# Side-chain swaps in a nanobody against a winged helix-turn-helix regulator

The target is a winged helix-turn-helix transcriptional regulator from Micrococcales, or possibly one domain of it.

Target sequence: MLVLLALGERSRRWGELRREVEGISEKMLASTLRTLADDGLVLREAQPTIPPRVDYRLTELGHEVSARLVPLMDLVMDVTEDTSPLASRRP

Starting nanobody, numbered sequentially along the chain: QVQLQESGGGLVQPGGSLRLSCAASGSTSSIGFMGWYRQPPGKQREWVATIAADGYIVYADSVKGRFAISRDNAKNTVYLQMNDLKPEDTAVYYCNAFRGFRSSWGQGTQVTVSS

In silico complex, binder last:
Amino acid sequence: MLVLLALGERSRRWGELRREVEGISEKMLASTLRTLADDGLVLREAQPTIPPRVDYRLTELGHEVSARLVPLMDLVMDVTEDTSPLASRRP
Amino acid sequence: QVQLQESGGGLVQPGGSLRLSCAASGSTSSIGFMGWYRQPPGKQREWVATIAADGYIVYADSVKGRFAISRDNAKNTVYLQMNDLKPEDTAVYYCNAFRGFRSSWGQGTQVTVSS
Repeated sequence: MLVLLALGERSRRWGELRREVEGISEKMLASTLRTLADDGLVLREAQPTIPPRVDYRLTELGHEVSARLVPLMDLVMDVTEDTSPLASRRP
Repeated sequence: QVQLQESGGGLVQPGGSLRLSCAASGSTSSIGFMGWYRQPPGKQREWVATIAADGYIVYADSVKGRFAISRDNAKNTVYLQMNDLKPEDTAVYYCNAFRGFRSSWGQGTQVTVSS
């Protein structure tokens, strides 16, 4: 969920993605990205630069899934922050 | 905090068009992606369209080819051009801004498609 939401904004490099997804280990991030790529939600784009650069981005299906996760993420945040002012703004 | 204000809703005949606007204010420099959702009468809220910060656009199948989302970053405003409207498009339309795993929602604007 969090990796898809983080990539919903824009493509990101490995280090950027680790920073956006708080507390994710390198092993967990690598496993998650592999699974998402295998499922057709994420593309790994290697750039022929010096030093080599790898960007991760969402596919069209990945963007659809990410967008549908937004209300679910709000629900999760509301459960953990019951008194949050953001909860009163939900339809 | 980002505040969102929708406008442009109303009553329209089938086959007609409307353009919705969503103006963002507050801490707008960090908005990641924005989108439109709608809640038909007696149904759950459903996703309509999204525009990412880099300009990537995606639509729900039910509106593809009829609706167009756009974003004016200078004005922090997102638009939804709705063409060939059908009674099934009747709903309250909500704007969403998402960044850093946090959402802001607008108050909603009613769109009614009826003869």

All structures and binding outcomes here are computed predictions, not measurements.

## R99V and S103K

Problem: In the binder's CDR3, R99 grazes target E9 and S103 hydrogen-bonds to target D74. Would swapping in valine and lysine loosen the predicted grip?

Solution: Yes, the predicted grip loosens sharply, and the model finds no reliable pose. Lysine complements D74's charge but may be too long to replace serine, though R99V could also be responsible. The starting design remains the parent, the best design so far.

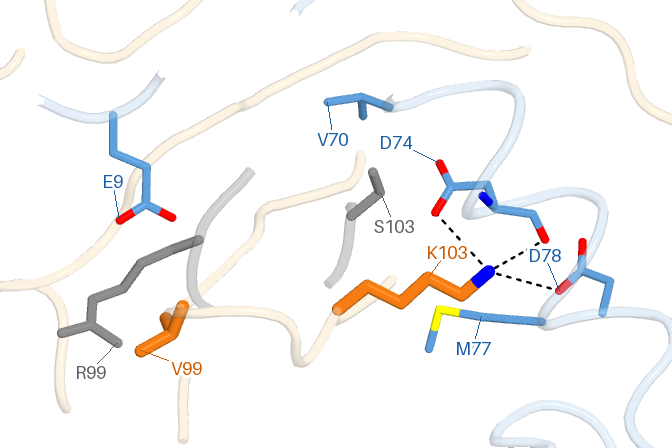
R99V and S103K near target E9, V70 and D74, with old side chains gray, new ones orange and target residues blue. These views use one predicted model apiece and draw its polar contacts as dashes; only those that persist from model to model count as bonds in the text.

## D54R and S103H

Problem: Binder D54, in CDR2, rests against target loop residue R10, while S103 bonds to target D74. Does D54R with S103H improve predicted binding over the parent?

Solution: No, predicted binding declines steeply, with no dependable pose. Arginine may repel R10, and histidine may not reproduce serine's short hydrogen bond. The parent stays.

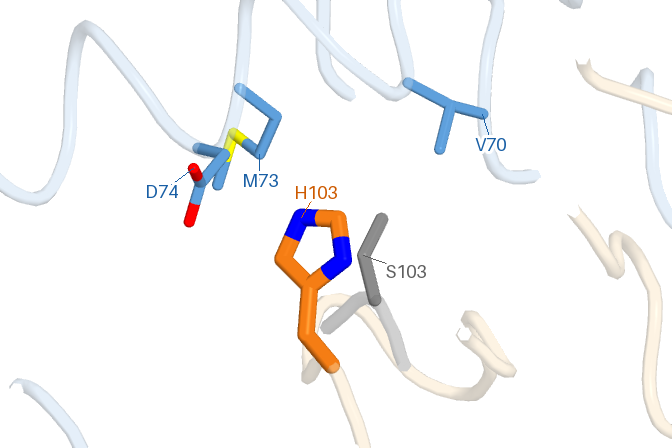
S103H beside target V70, M73 and D74.

## D54H and N96V

Problem: Binder D54 lies against target R10, and N96, in CDR3, brushes target V70 and D74. How would D54H with N96V change modelled engagement?

Solution: Modelled engagement weakens greatly and the placement becomes uncertain, so both swaps are dropped. Losing the negative charge beside R10 is a plausible cause, but valine's effect cannot be separated.

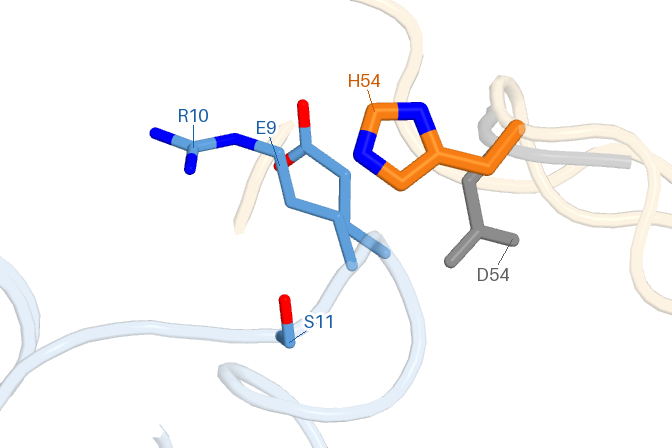
D54H, laid onto the parent's pose, near target E9, R10 and S11.

## Y59K, N96R and S103Y

Problem: Binder Y59, in CDR2, skims target E64. N96 brushes target V70 and D74, and S103 bonds to D74. What do Y59K, N96R and S103Y do to predicted binding?

Solution: They weaken predicted binding severely, leaving no trustworthy pose, and the parent stands. Two larger side chains may crowd the helix around V70 and D74, despite the positive charge added near acidic residues.

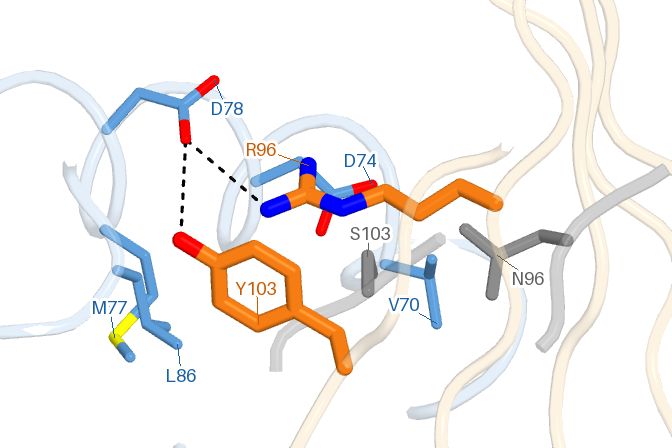
N96R and S103Y near target V70, D74, M77 and D78.

## D54H, Y56N and S103A

Problem: Binder D54 meets target R10, Y56 in CDR2 lies on target E60 and H63, and S103 bonds to target D74. Would D54H, Y56N and S103A cost the binder its predicted grip?

Solution: Yes, the predicted grip is far looser, and no convincing pose emerges. The variant gives up a charge, an aromatic ring and a hydrogen-bonding hydroxyl, any of which could matter. It is set aside.

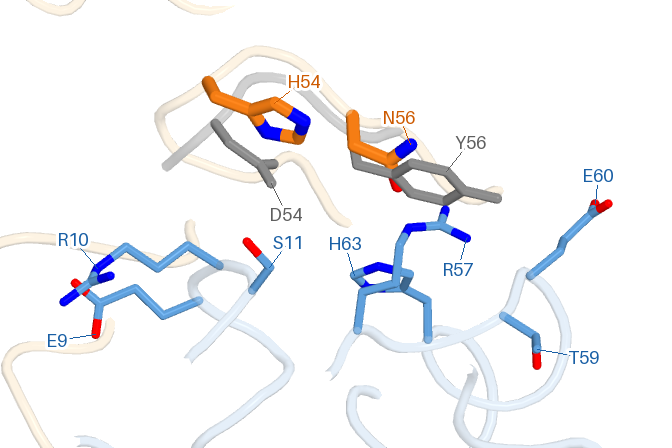
D54H and Y56N, laid onto the parent's pose, near target R10, E60 and H63.

## A52H and F98V

Problem: Binder A52, in CDR2, lightly touches target G8, E9 and H63. F98, in CDR3, presses on target L5, V70 and M73. Is A52H with F98V predicted to bind better than the parent?

Solution: No, it is predicted to bind much worse and has no settled pose. Valine probably covers less of the hydrophobic patch, while histidine may not fit in alanine's space. The parent is unchanged.

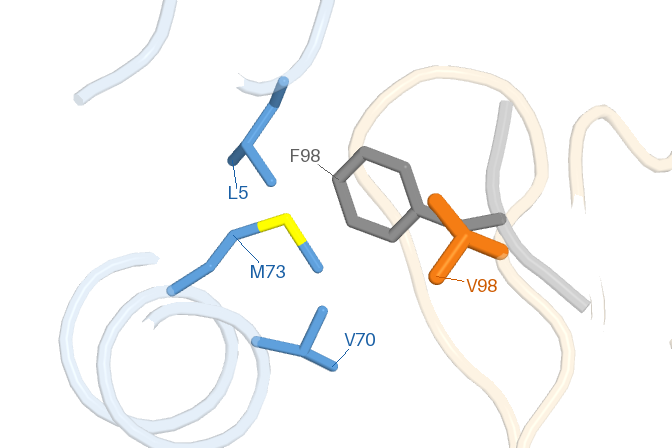
F98V facing target L5, V70 and M73.

## A52S and N96L

Problem: Binder A52 grazes target G8, E9 and H63, and N96 grazes target V70 and D74. How would A52S with N96L alter predicted engagement?

Solution: Predicted engagement strengthens, and this variant becomes the parent. S52 keeps the same light contacts, while L96 now packs against V70. A nonpolar leucine plausibly suits that valine better than asparagine does, though neither swap is tested alone.

Elsewhere, binder A53 gains contact with target R10, D54 bonds to the backbone of target S11, and F98 reaches target E9. Framework R45 loses contact with target P91.

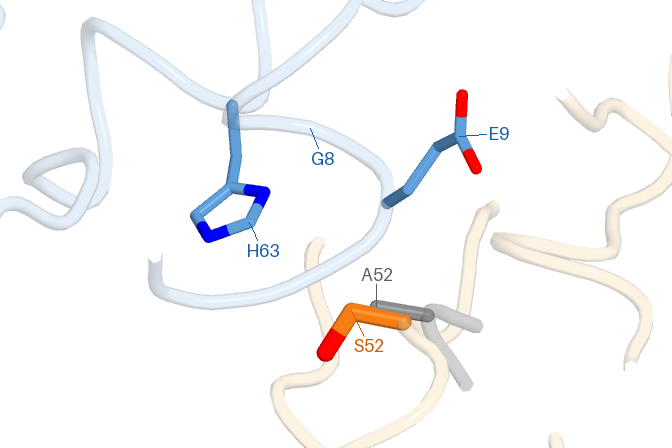
A52S near target G8, E9 and H63.

## F33K and A53G

Problem: Binder F33, in CDR1, covers target G8, E9 and V70. A53, in CDR2, touches target R10 and shares a backbone-to-backbone hydrogen bond with E9. What do F33K and A53G do to computed binding?

Solution: They strengthen computed binding, and both carry forward. K33 gives up E9 and V70 but stays against G8 and hydrogen-bonds to target S66. G53 loses the R10 contact and keeps the backbone bond, which needs no side chain. Lysine's polar tip may anchor the binder to the S66 helix, although glycine's flexibility could also contribute.

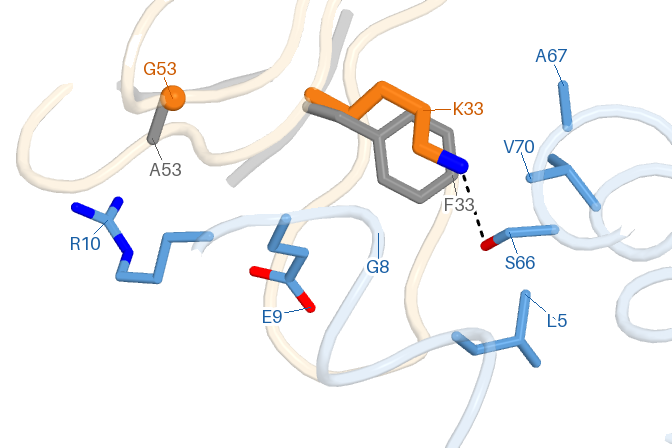
F33K and A53G near target G8, E9, R10, S66 and V70.

## G53N, F101L and S103Y

Problem: Binder G53 bonds to the backbone of target E9, and S103 bonds to target D74. F101, in CDR3, nestles among target L2, L5, A6 and E20. Would G53N, F101L and S103Y loosen the modelled grip?

Solution: Yes, the modelled grip loosens greatly and the pose shifts, so the parent stays. N53 still bonds to E9 through its own backbone, but L101 reaches only L5 and A6. Y103 lies against target V70, M73 and D74 and bonds to D74's backbone.

Binder K33 trades its bond to target S66 for one from its backbone to E9, and Y37 gains contact with V70. Binder D54 loses target R10 and the S11 backbone bond. The new contacts apparently cannot repay those lost.

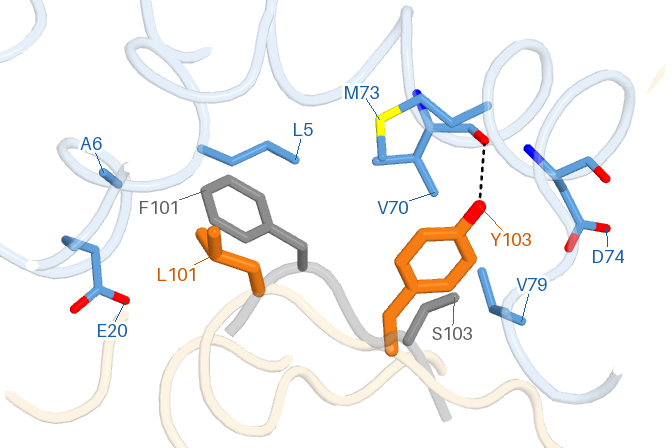
F101L and S103Y near target L5, A6, V70, M73 and D74.

## S30D, I57A and Y59L

Problem: Binder S30, in CDR1, brushes target R10. In CDR2, I57 has no lasting target contact and Y59 skims target E64. Do S30D, I57A and Y59L improve predicted binding over the parent?

Solution: Yes, predicted binding improves, making this variant the parent. D30 hydrogen-bonds to R10 through its own backbone, and its negative charge may also suit the arginine. A57 stays clear of the target, L59 still only skims E64, and binder T50 gains contact with target A67. The credit cannot be divided among the swaps.

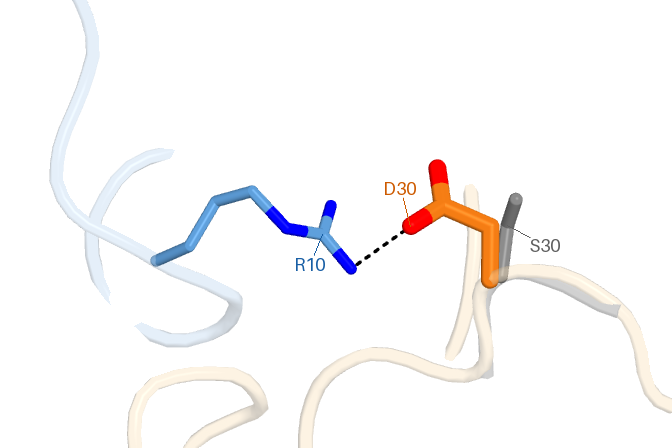
S30D beside target R10.

## K33E, S52H and F98Y

Problem: Binder K33 touches target G8 and bonds to target S66. S52 grazes target G8, E9 and H63, and F98 rests on target L5, E9 and V70. How would K33E, S52H and F98Y affect expected engagement?

Solution: Expected engagement falls steeply, with no reliable placement, and the parent holds. Glutamate may be repelled by E9, histidine may crowd position 52, and tyrosine's hydroxyl may suit the largely nonpolar patch poorly.

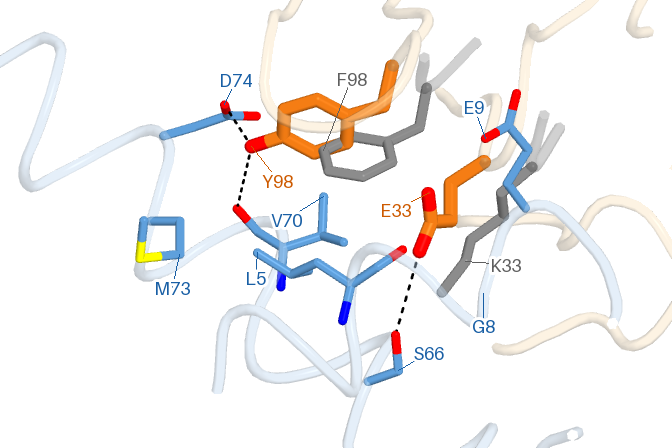
K33E and F98Y near target L5, G8, E9, S66 and V70.

## G32S and S103T

Problem: Binder G32, in CDR1, lightly touches target E9 and R10, while S103 bonds to target D74. What do G32S and S103T do to predicted binding?

Solution: They weaken predicted binding drastically, leaving the pose unresolved, and neither is kept. Threonine retains a hydroxyl, so the contacts offer no clear explanation. Its extra methyl may interfere, or CDR1 may need glycine's backbone freedom.

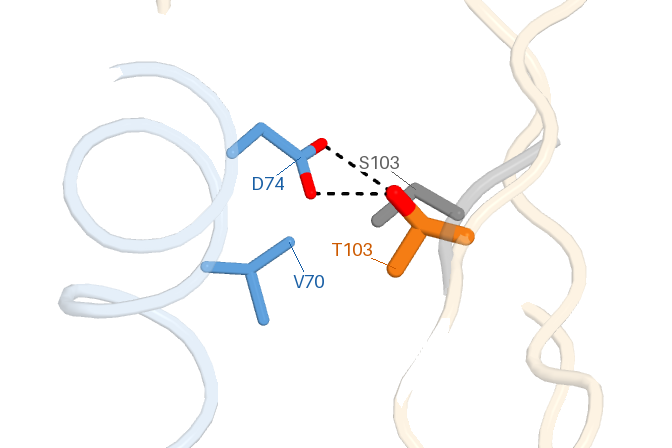
S103T near target V70 and D74.

## G32L, F98W and S103Y

Problem: Binder G32 brushes target E9 and R10, F98 covers target L5, E9 and V70, and S103 bonds to target D74. Would G32L, F98W and S103Y weaken the computed grip?

Solution: Yes, the computed grip is far weaker and no credible pose forms. All three swaps add bulk, which a close-fitting interface may be unable to absorb. The parent stays.

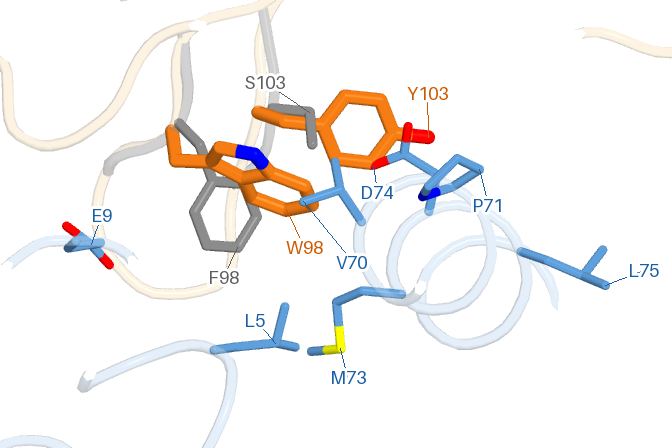
F98W and S103Y, laid onto the parent's pose, near target L5, E9, V70 and D74.

## S52D, D54Y and S103R

Problem: Binder S52 grazes target G8, E9 and H63. D54 lies against target R10 and now bonds to both the backbone and side chain of target S11. S103 bonds to target D74. Do S52D, D54Y and S103R raise predicted binding above the parent's?

Solution: No, predicted binding drops heavily, without a dependable pose, and the variant is discarded. D52 brings a like charge near E9, tyrosine probably cannot reproduce aspartate's bonds to S11, and arginine may be too long at position 103.

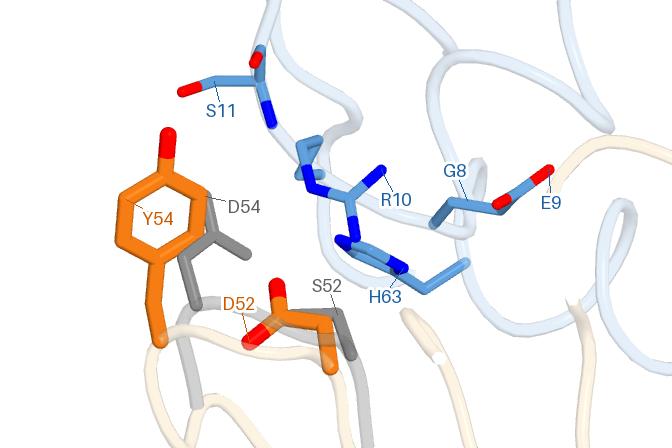
S52D and D54Y, laid onto the parent's pose, near target E9, R10, S11 and H63.

## V58L and F101Y

Problem: Binder V58, in CDR2, rests on target E60 and H63. F101 sits among target L2, L5, A6, E20 and M73. How would V58L with F101Y change modelled engagement?

Solution: Modelled engagement weakens, so the parent is retained. L58 adds contact with target E64, and Y101 bonds to L2's backbone but loses A6. Binder T50 leaves target A67, Y56 leaves E60, and a like-charge approach between binder D61 and E64 disappears. The larger side chains may disturb neighbouring packing by more than their new contacts are worth.

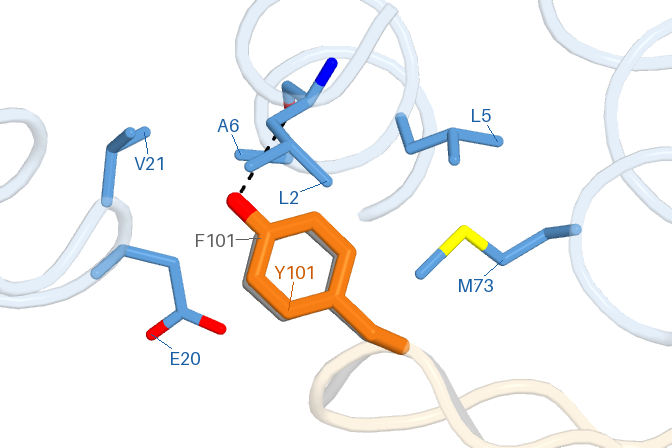
F101Y among target L2, L5, A6, E20 and M73.

## S52A and R99P

Problem: Binder S52 lightly touches target G8, E9 and H63, and R99 brushes E9. What do S52A and R99P do to expected binding?

Solution: They weaken expected binding greatly and leave no firm pose, so the parent stands. The starting design docks with A52, which makes proline the likelier cause. It could distort CDR3 between the contact residues F98 and F101, and it removes a positive charge near E9.

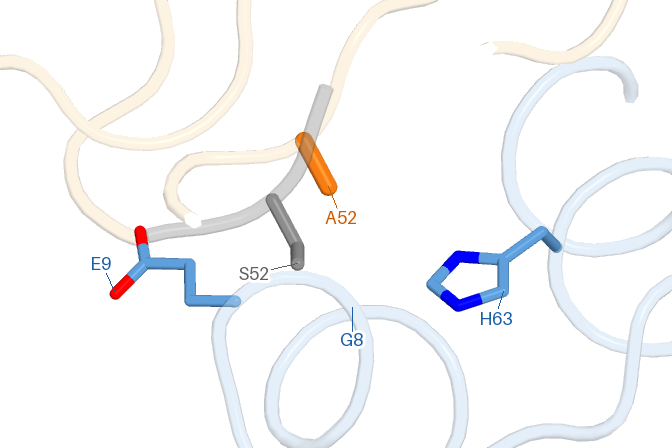
S52A near target G8, E9 and H63.

## R102G and S103D

Problem: In the binder's CDR3, R102 has no persistent target contact, while S103 bonds to target D74. Would R102G with S103D loosen the predicted grip?

Solution: Yes, the predicted grip loosens sharply, with no convincing placement. Aspartate probably repels D74, and glycine may make the loop too flexible. The parent stays.

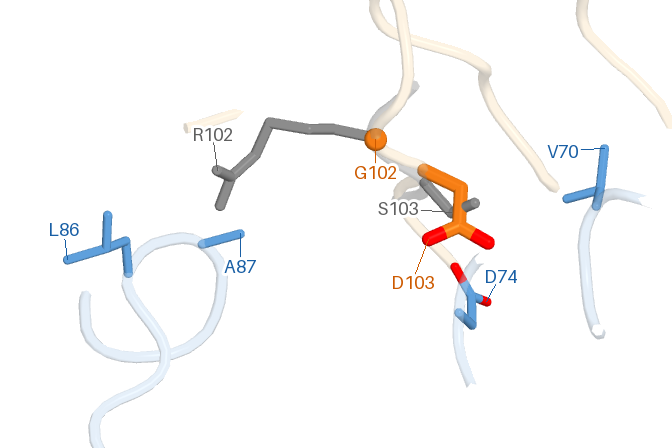
R102G and S103D, laid onto the parent's pose, near target V70 and D74.

## The resulting design

The best design carries S30D, F33K, A52S, A53G, I57A, Y59L and N96L. It has a confidently modelled interface and is predicted to bind far better than the starting nanobody.

Final sequence: QVQLQESGGGLVQPGGSLRLSCAASGSTSDIGKMGWYRQPPGKQREWVATISGDGYAVLADSVKGRFAISRDNAKNTVYLQMNDLKPEDTAVYYCLAFRGFRSSWGQGTQVTVSS

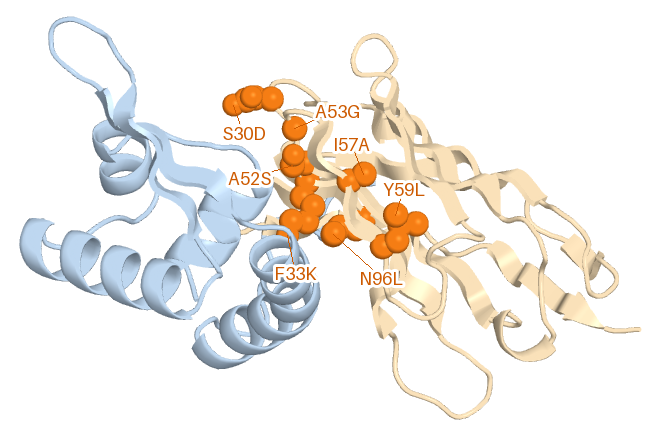
The final complex, with the target pale blue, the binder pale orange and side chains that differ from the start as orange spheres.

## What the predictions favor against this target

Every swap comes in combination, so preferences at single positions are inferences.

Over target L2, L5, A6, V70 and M73, the predictions favor nonpolar side chains: leucine at binder 96 and phenylalanine at 98 and 101. Variants that shrink, enlarge or hydroxylate those rings all fare worse.

Along target G8 to S11, they favor aspartates at binder 30 and 54, small residues at 32, 52 and 53, and backbone bonds to E9 from binder G53 and G100. Lysine at binder 33 links this region to target S66.

On the helix from target E60 to D74, binder Y37, W47, T50, Y56 and V58 supply packing, and K64 forms salt bridges with target E60 and E64. Binder S103 and W105 both hydrogen-bond to D74. Every variant that replaces S103 is predicted to bind far worse, even with a positive residue there.

The predictions argue against replacing binder S103 or D54, adding bulk at 32 or 52, putting proline at 99, and pointing acidic side chains at target E9 or D74.